Side chains at the interface: a minibinder against a ketol-acid reductoisomerase domain

Target, the NADP(+)-binding N-terminal Rossmann domain of ketol-acid reductoisomerase from Salinispora arenicola: VEVFYDDDADLGLIQGRTVAVIGYGSQGHAHALSLRDSGVDVVIGLPAGSKSRPKAEEQGLRVRTPAEAAAEADIIMILAPDTAQRALYTESIAPHLAAGKALFFGHGFNIRYGLIQPPADVDVAMVAPKGPGHLVRRQYVDGKGVPCLVAVEQDASGNAFGLALAYAKAIGGTRAGAIRT
Starting binder, a 92-residue minibinder: VDEKLVEYVKNEVKKDDKFYELVKEFDMPLTSFTAWVFVNDNDDFFFEFVKKVLLELGYDPGEENINEEEWLVEEVQNIIAQFVYEYLLAQQ

In silico complex, binder last:
Amino acid sequence: VEVFYDDDADLGLIQGRTVAVIGYGSQGHAHALSLRDSGVDVVIGLPAGSKSRPKAEEQGLRVRTPAEAAAEADIIMILAPDTAQRALYTESIAPHLAAGKALFFGHGFNIRYGLIQPPADVDVAMVAPKGPGHLVRRQYVDGKGVPCLVAVEQDASGNAFGLALAYAKAIGGTRAGAIRT
Amino acid sequence: VDEKLVEYVKNEVKKDDKFYELVKEFDMPLTSFTAWVFVNDNDDFFFEFVKKVLLELGYDPGEENINEEEWLVEEVQNIIAQFVYEYLLAQQ
Repeated sequence: VEVFYDDDADLGLIQGRTVAVIGYGSQGHAHALSLRDSGVDVVIGLPAGSKSRPKAEEQGLRVRTPAEAAAEADIIMILAPDTAQRALYTESIAPHLAAGKALFFGHGFNIRYGLIQPPADVDVAMVAPKGPGHLVRRQYVDGKGVPCLVAVEQDASGNAFGLALAYAKAIGGTRAGAIRT
Repeated sequence: VDEKLVEYVKNEVKKDDKFYELVKEFDMPLTSFTAWVFVNDNDDFFFEFVKKVLLELGYDPGEENINEEEWLVEEVQNIIAQFVYEYLLAQQ
């Protein structure tokens, strides 16, 4: 197995793009703030009635519905749990996938087992930190990181791995090691 | 999924009368995703059940070096979210 570090990743691949973070639990909070600190444009996807919307806005993050965030973004990171992903994908994400976009997951069950089948013209990858979200964020702020698993399920652009690795770098994962699986 | 864990968690939530009052506040179109969001939005209440499960499995939720088995914490939260979804769906 191969491990990648900061010098292996090109942060510039993601810094000119918009990332939608769908879901604002502990991982969503950690990803959003660390991505922003790394110079990535971030939009949060949350339902209109969610009490987490003002919490994200207090941090200076812009918030849209999941469909609106997916429409705006170049990279859509779904940080909802596996059991919630299929309805979210079908109703809010799939209509907004198009060539040139990427669909990322923090947990690969639905993609790995074919329960979500994105169009062939988008990149699909998993970037999964191996720690709780609060640790991911705290380590990033301290100049450290939490190791990440990175897997490419579909490479439409020819560089899905490079993009996923840039994402891992933007959340601090390549400081500790990104493991390609 | 451990069926005994699922049953334990569901039973603990069902026993708490505050659950039934809290879910009346649900104000989103019902899907498995919005139910999960609702559980996160009301973490003050729902995390008590996560703590109960950790204690049942031998973890001390107050310990500074508690095991960071991220999947277990998330699994219990997901069980609760699924139960909330099923409960609210049955109310329609």

This enzyme works in branched-chain amino acid synthesis. The binder's helix 3 lies against the target's Ile22, Pro47, Pro66, Ala80 and Leu88, with Phe33 packing among them. Nearby, binder Asp41 hydrogen-bonds to the target's Ser50 and Ser52. Binder helix 5 approaches the target's Pro81 and Pro132. No laboratory measurements inform this text: structures and binding effects alike are computed predictions. Each mutant is compared with the reference, the best design so far, which at first is the starting binder.

1. Does the mutant p.Glu25Gly, p.Phe33Pro, p.Asp41Glu enhance binding of the binder to the target? Result: No, it is predicted to reduce binding greatly, and the reference stays. In the reference, Glu25 forms a salt bridge with the target's Lys51, Phe33 fills the pocket on helix 3, and Asp41 bonds to Ser50 and Ser52. The mutant has no reliably modelled pose, so its contacts cannot be read. Proline tends to disrupt helices, which may contribute, but the three mutations are not separated.

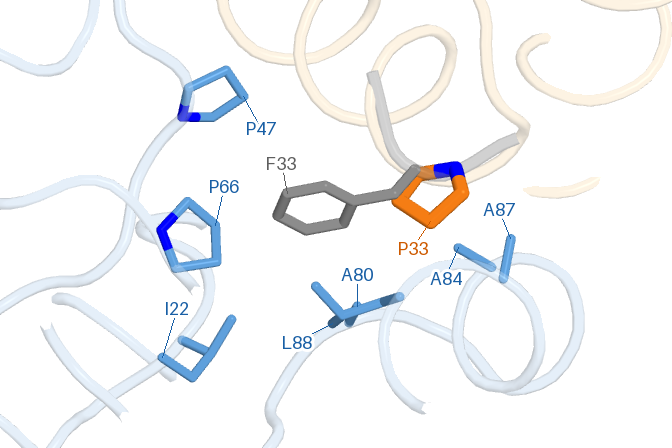
Close-up of p.Phe33Pro laid onto the earlier design's pose, with the old side chain gray, the new one orange and target residues including Ile22, Pro47, Pro66 and Leu88 blue. Each close-up shows one of several predicted models, with close polar atoms joined by dashes; the text goes by what most predictions agree on, which may be fewer bonds.

2. Would p.Phe33Trp, p.Asp41Ala and p.Asn78Arg leave the binder binding the target any differently from the reference? Result: Yes, far more weakly, by prediction, so the reference is kept. Phe33 and Asp41 have the roles just described, while Asn78, on helix 5, packs against the target's Pro81. Again no dependable pose emerges. Alanine cannot replace the hydrogen bonds of the Asp41 side chain, a possible factor among three.

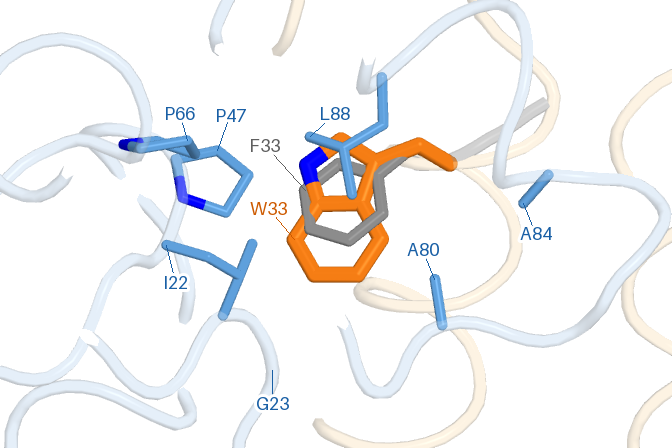
Close-up of p.Phe33Trp near the target's Ile22, Gly23, Pro47, Pro66 and Leu88.

3. Weaker or stronger: the mutant with p.Thr31Val, p.Asp41Glu and p.Glu68Lys? Result: Much weaker, by prediction; the reference does not change. Position 31, in a loop, only grazes the target's Glu91 before and after, and position 68, on helix 5, has no steady contact either way. Glu41 keeps the hydrogen bonds to Ser50 and Ser52 and packs on Ser52 as well. Elsewhere, binder Phe33 loses Pro66 and binder Asn42 loses its hydrogen bond to Lys51. These modest changes do not clearly explain so large a drop.

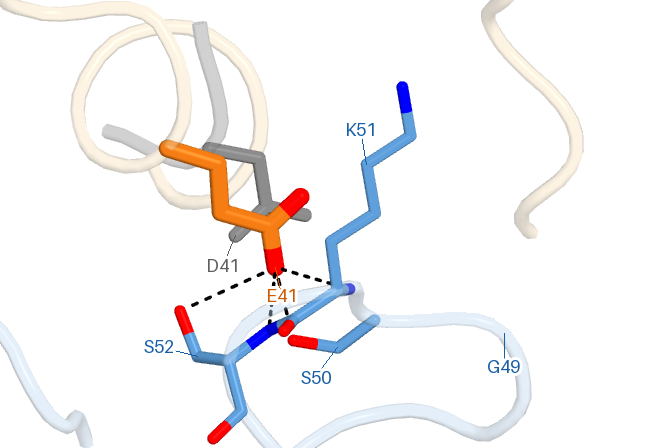
Close-up of p.Asp41Glu beside the target's Gly49, Ser50, Lys51 and Ser52.

4. Does the mutant p.Ile66Lys, p.Asn67Asp, p.Ile79Leu, with all three changes on helix 5, enhance binding? Result: Yes, it is predicted to enhance binding, and it becomes the reference. None of the original residues has a steady target contact, and neither Lys66 nor Leu79 gains one. Asp67, however, packs on the target's Leu135 and forms a salt bridge with Arg138, a pairing of opposite charges that plausibly helps. Elsewhere, binder Asn40 now packs on Gly25, Trp71 on Pro132, and Glu74 hydrogen-bonds to Ser26. The gain belongs to the trio, not provably to Asp67.

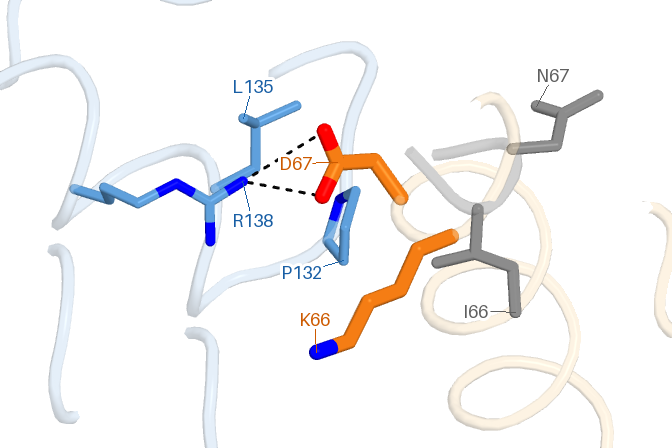
Close-up of p.Asn67Asp and p.Ile66Lys near the target's Pro132, Leu135 and Arg138, with the old binder laid onto the new pose.

5. Would p.Met28Val, p.Trp71Ser and p.Glu74Ser leave the binder binding any differently from the reference? Result: Yes, more weakly, by prediction, so the mutant is dropped. In the loop before helix 3, Met28 packs on the target's Pro47 and Gly49; Val28 merely brushes Ala48. On helix 5, Trp71 packs on Lys130, Gly131 and Pro132, and Glu74 hydrogen-bonds to Ser26 and the backbone of Gly133. Both serines lose steady contact, probably because they are too small to reach.

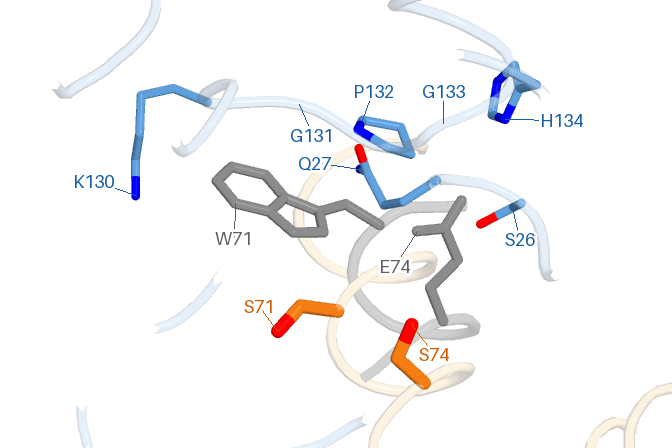
Close-up of p.Glu74Ser and p.Trp71Ser near the target's Ser26, Gln27, Gly131, Pro132 and Gly133.

6. Weaker or stronger: the mutant with p.Phe33Ile, p.Asn40Met and p.Glu74His? Result: Much weaker, by prediction; the reference remains. It relies on Phe33 against Ile22, Pro47, Pro66, Ala80 and Leu88, on Asn40 against Gly25, and on Glu74 at Ser26 and Gly133. The mutant's pose is too uncertain to show what replaces them. Isoleucine lacks the aromatic ring of phenylalanine, which may matter, though the mutations come together.

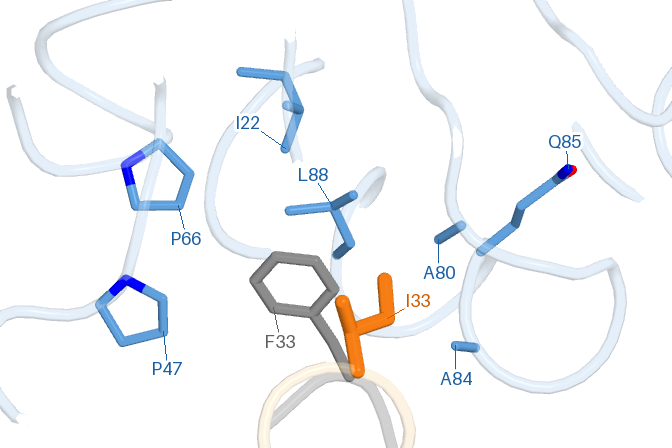
Close-up of p.Phe33Ile laid onto the earlier design's pose, near the target's Ile22, Pro47, Pro66, Ala80 and Leu88.

7. Does the mutant p.Asn40Thr, p.Asp41Glu, p.Asp67Tyr enhance binding? Result: No, it is predicted to reduce binding, and the reference stands. Thr40 still packs on the target's Gly25. Glu41 keeps Ser50 but loses the hydrogen bond to the Ser52 side chain, while its own backbone gains one to Lys55. Tyr67 still packs on Leu135 but loses the salt bridge with Arg138, as expected for an uncharged side chain. The contacts do not show which change costs most.

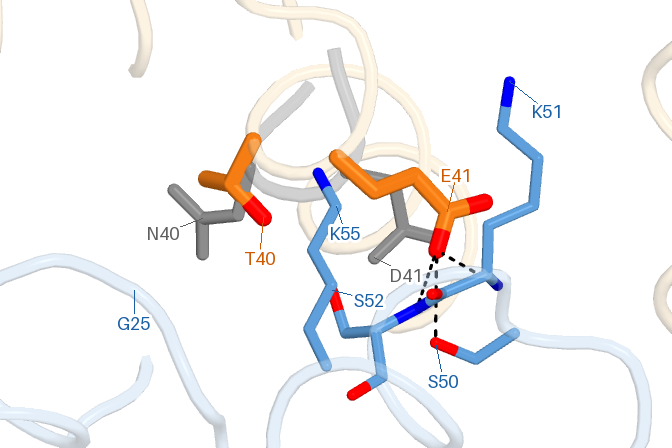
Close-up of p.Asp41Glu and p.Asn40Thr near the target's Gly25, Ser50, Lys51, Ser52 and Lys55.

8. Would p.Lys10Tyr alone, on helix 1, leave the binder binding any differently from the reference? Result: Yes, more strongly, by prediction, and the mutant becomes the reference. Neither Lys10 nor Tyr10 has a steady target contact, so the interface offers no explanation. As the only mutation, however, it accounts for the predicted gain.

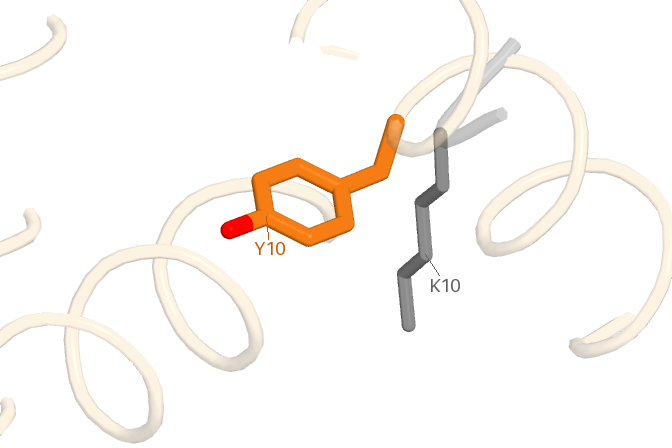
Close-up of p.Lys10Tyr, with no target residue close enough to be drawn.

9. Weaker or stronger: the mutant with only p.Leu88Lys, near the end of helix 5? Result: Much weaker, by prediction, so the reference is unchanged. Position 88 has no steady target contact before or after. The one recorded loss is binder Trp36 packing on the target's Leu79, which seems too little to explain the size of the drop.

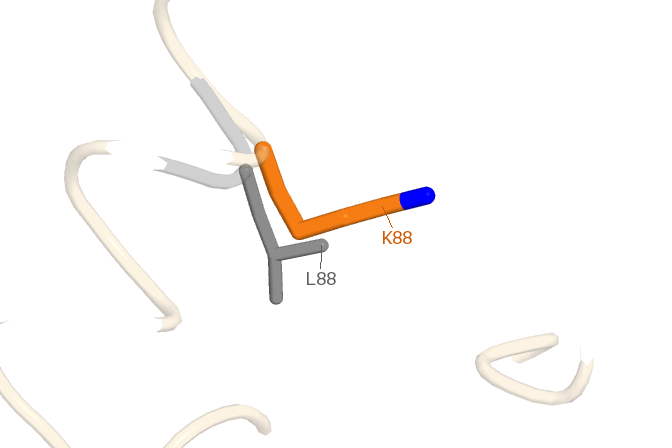
Close-up of p.Leu88Lys, with no target residue close enough to be drawn.

10. Does the mutant p.Ser32Ala, p.Asn40Lys, p.Glu70Gln enhance binding? Result: No, it is predicted to reduce binding greatly, and the reference is retained. On helix 3, Ser32 hydrogen-bonds to the backbone of the target's Thr83; Ala32, with no polar group to do so, packs on Ala84 instead. Lys40 hardly meets Gly25. On helix 5, Gln70 keeps Pro132 but loses the packing and hydrogen bond that Glu70 makes with His134. Binder Glu74 also loses Pro132 and the backbone of Gly133. Several losses coincide, so none can be singled out.

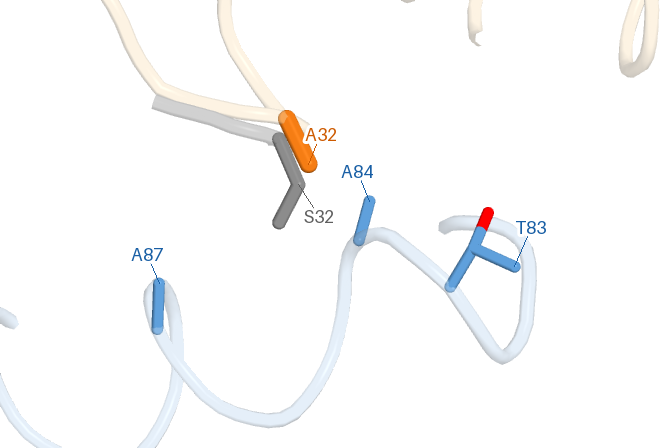
Close-up of p.Ser32Ala near the target's Thr83, Ala84 and Ala87.

11. Would p.Met28His, p.Asn40Thr and p.Asp41Trp leave the binder binding any differently from the reference? Result: Yes, far more weakly, by prediction; nothing is carried forward. His28 gains a hydrogen bond to the backbone of the target's Ala48 but gives up Pro47. Thr40 leaves Gly25. Trp41 packs only on Lys51, losing every hydrogen bond Asp41 makes to Ser50, Lys51 and Ser52. Tryptophan has no carboxylate, so this last loss is a likely contributor.

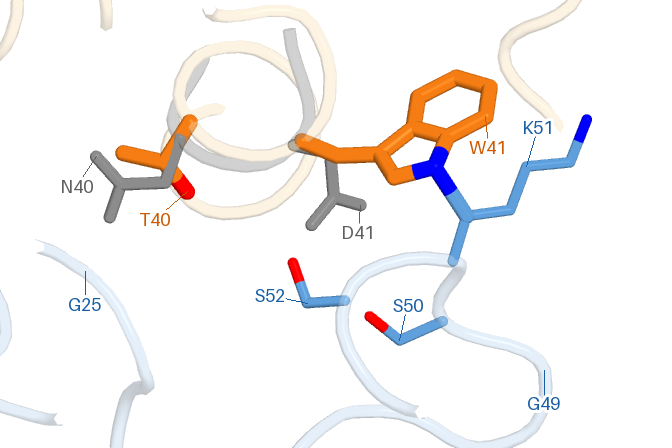
Close-up of p.Asp41Trp and p.Asn40Thr near the target's Gly25, Gly49, Ser50, Lys51 and Ser52.

12. Weaker or stronger: the mutant with p.Ser32Arg, p.Asp67Glu and p.Trp71Met? Result: Neither; predicted binding is about the same, and the reference is kept. Arg32 loses the hydrogen bond to the target's Thr83, and Glu67 keeps Leu135 but not the salt bridge with Arg138. Met71 retains all of Trp71's packing on Lys130, Gly131 and Pro132, plausibly because it too is large and hydrophobic.

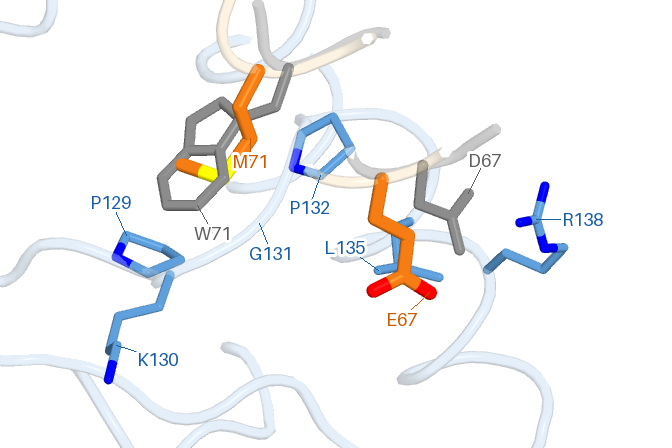
Close-up of p.Trp71Met and p.Asp67Glu near the target's Lys130, Gly131, Pro132, Leu135 and Arg138.

13. Does the mutant p.Glu70Met, p.Trp71Ala, p.Asn78Val enhance binding? Result: No, it is predicted to reduce binding greatly, so the reference holds. Met70 keeps the target's Pro132 but loses His134. Ala71 has no steady contact, likely because it is so small. Val78 packs on Pro81 just as Asn78 does, so that contact does not account for the drop.

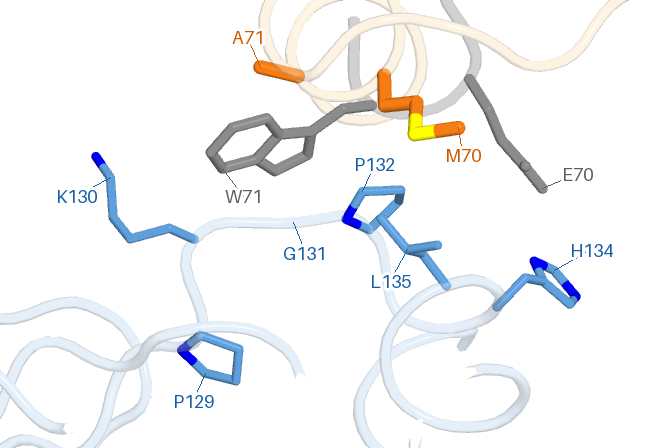
Close-up of p.Trp71Ala and p.Glu70Met near the target's Lys130, Gly131, Pro132 and His134.

14. Would p.Asp16Ser, in a loop, with p.Glu69Phe and p.Leu88Lys on helix 5, leave the binder binding any differently from the reference? Result: Yes, more strongly, by prediction, and the mutant becomes the reference. None of the three positions has a steady target contact before or after. Elsewhere, binder Ser32 gains Ala84, and Lys66 packs on Arg138 despite their like charges, while Glu74 loses Pro132. These shifts do not clearly explain the gain. Since p.Leu88Lys alone is predicted to be harmful in the same reference, its effect must depend on its companions or be outweighed by them.

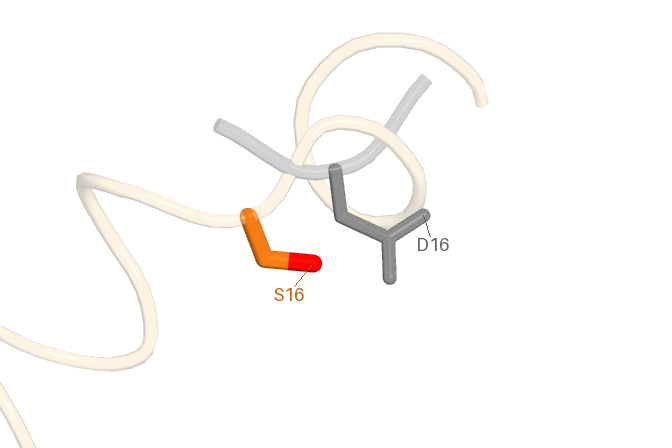
Close-up of p.Asp16Ser, with no target residue close enough to be drawn.

15. Weaker or stronger: the mutant with p.Ser32Val, p.Glu74Leu and p.Asn78His? Result: Weaker, by prediction; the reference stays. Val32 packs on the target's Thr83 and Ala84 but loses the hydrogen bond to Thr83. Leu74 packs on Ser26 and Pro132 but loses Glu74's hydrogen bonds to Ser26, Gln27 and the backbone of Gly133, which a nonpolar side chain cannot make. His78 keeps Pro81. Binder Glu70 also loses its salt bridge with Arg138.

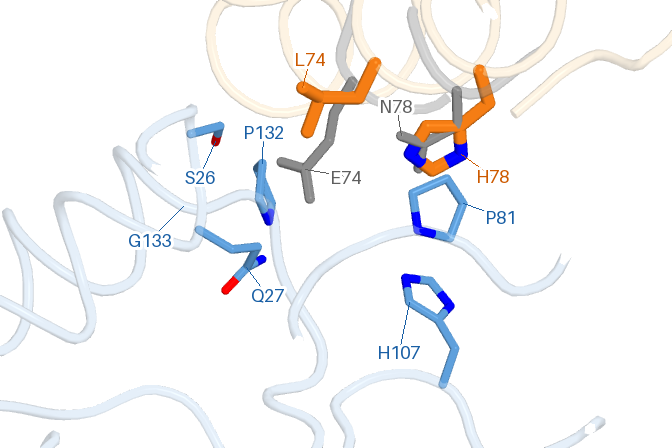
Close-up of p.Glu74Leu and p.Asn78His near the target's Ser26, Gln27, Pro81, Pro132 and Gly133.

16. Does the mutant p.Val37Met, p.Asp67Val, p.Trp71Tyr enhance binding? Result: No, it is predicted to reduce binding, and the reference is unchanged. Met37 extends Val37's packing on the target's Pro47 to Leu46 and Ser50. Tyr71 keeps Gly131 and Pro132 and adds hydrogen bonds to the backbone of Lys130 and Gly131. Val67 packs on Pro132 and Leu135 but, being uncharged, loses the salt bridge with Arg138. Binder Asn40 also loses Gly25. The losses may outweigh the gains.

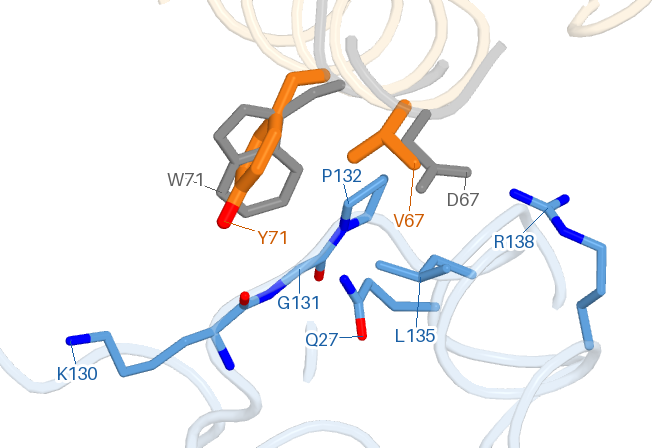
Close-up of p.Trp71Tyr and p.Asp67Val near the target's Gly131, Pro132, Leu135 and Arg138.

The best design overall is the mutant from trial 14, which also carries the mutations from trials 4 and 8. It is predicted to bind far better than the starting binder. Final binder: VDEKLVEYVYNEVKKSDKFYELVKEFDMPLTSFTAWVFVNDNDDFFFEFVKKVLLELGYDPGEENKDEFEWLVEEVQNLIAQFVYEYKLAQQ

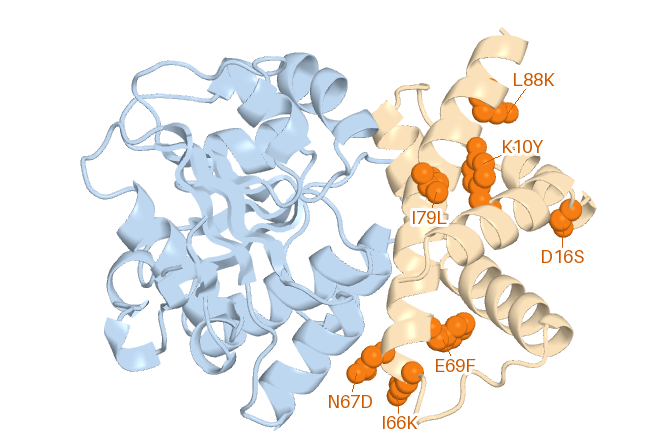
The whole final complex, with the target pale blue, the binder pale orange and the side chains that differ from the start shown as orange spheres.

What does this target want from a binder? The predictions favor phenylalanine at binder position 33, against the target's Ile22, Pro47, Pro66 and Leu88; proline, tryptophan and isoleucine all appear in much weaker mutants, though never alone. They favor aspartate at 41, facing Ser50 to Ser52. Alanine and tryptophan there accompany large losses, and even glutamate, which keeps most contacts, appears only in weaker mutants.

On helix 5, position 71 seems to need a large side chain over Gly131 and Pro132. Serine and alanine lose that contact, methionine keeps it at no predicted cost to its mutant, and tyrosine shows that keeping it is not sufficient. Glutamate suits 74, where it can hydrogen-bond near Ser26 and Gly133, and 70, near His134 and Arg138. Aspartate at 67 pairs with Arg138, but the glutamate mutant loses that salt bridge without a predicted penalty, so the pair is helpful at most, not proven essential. The same caution applies to the hydrogen bond from Ser32 to Thr83.

It is best to avoid small side chains at 71, uncharged ones at 74, and any replacement of Phe33 or Asp41 without testing it alone. Positions that never touch the target deserve tests too: p.Lys10Tyr alone is predicted to help, and p.Leu88Lys alone to harm, for reasons the contacts do not reveal.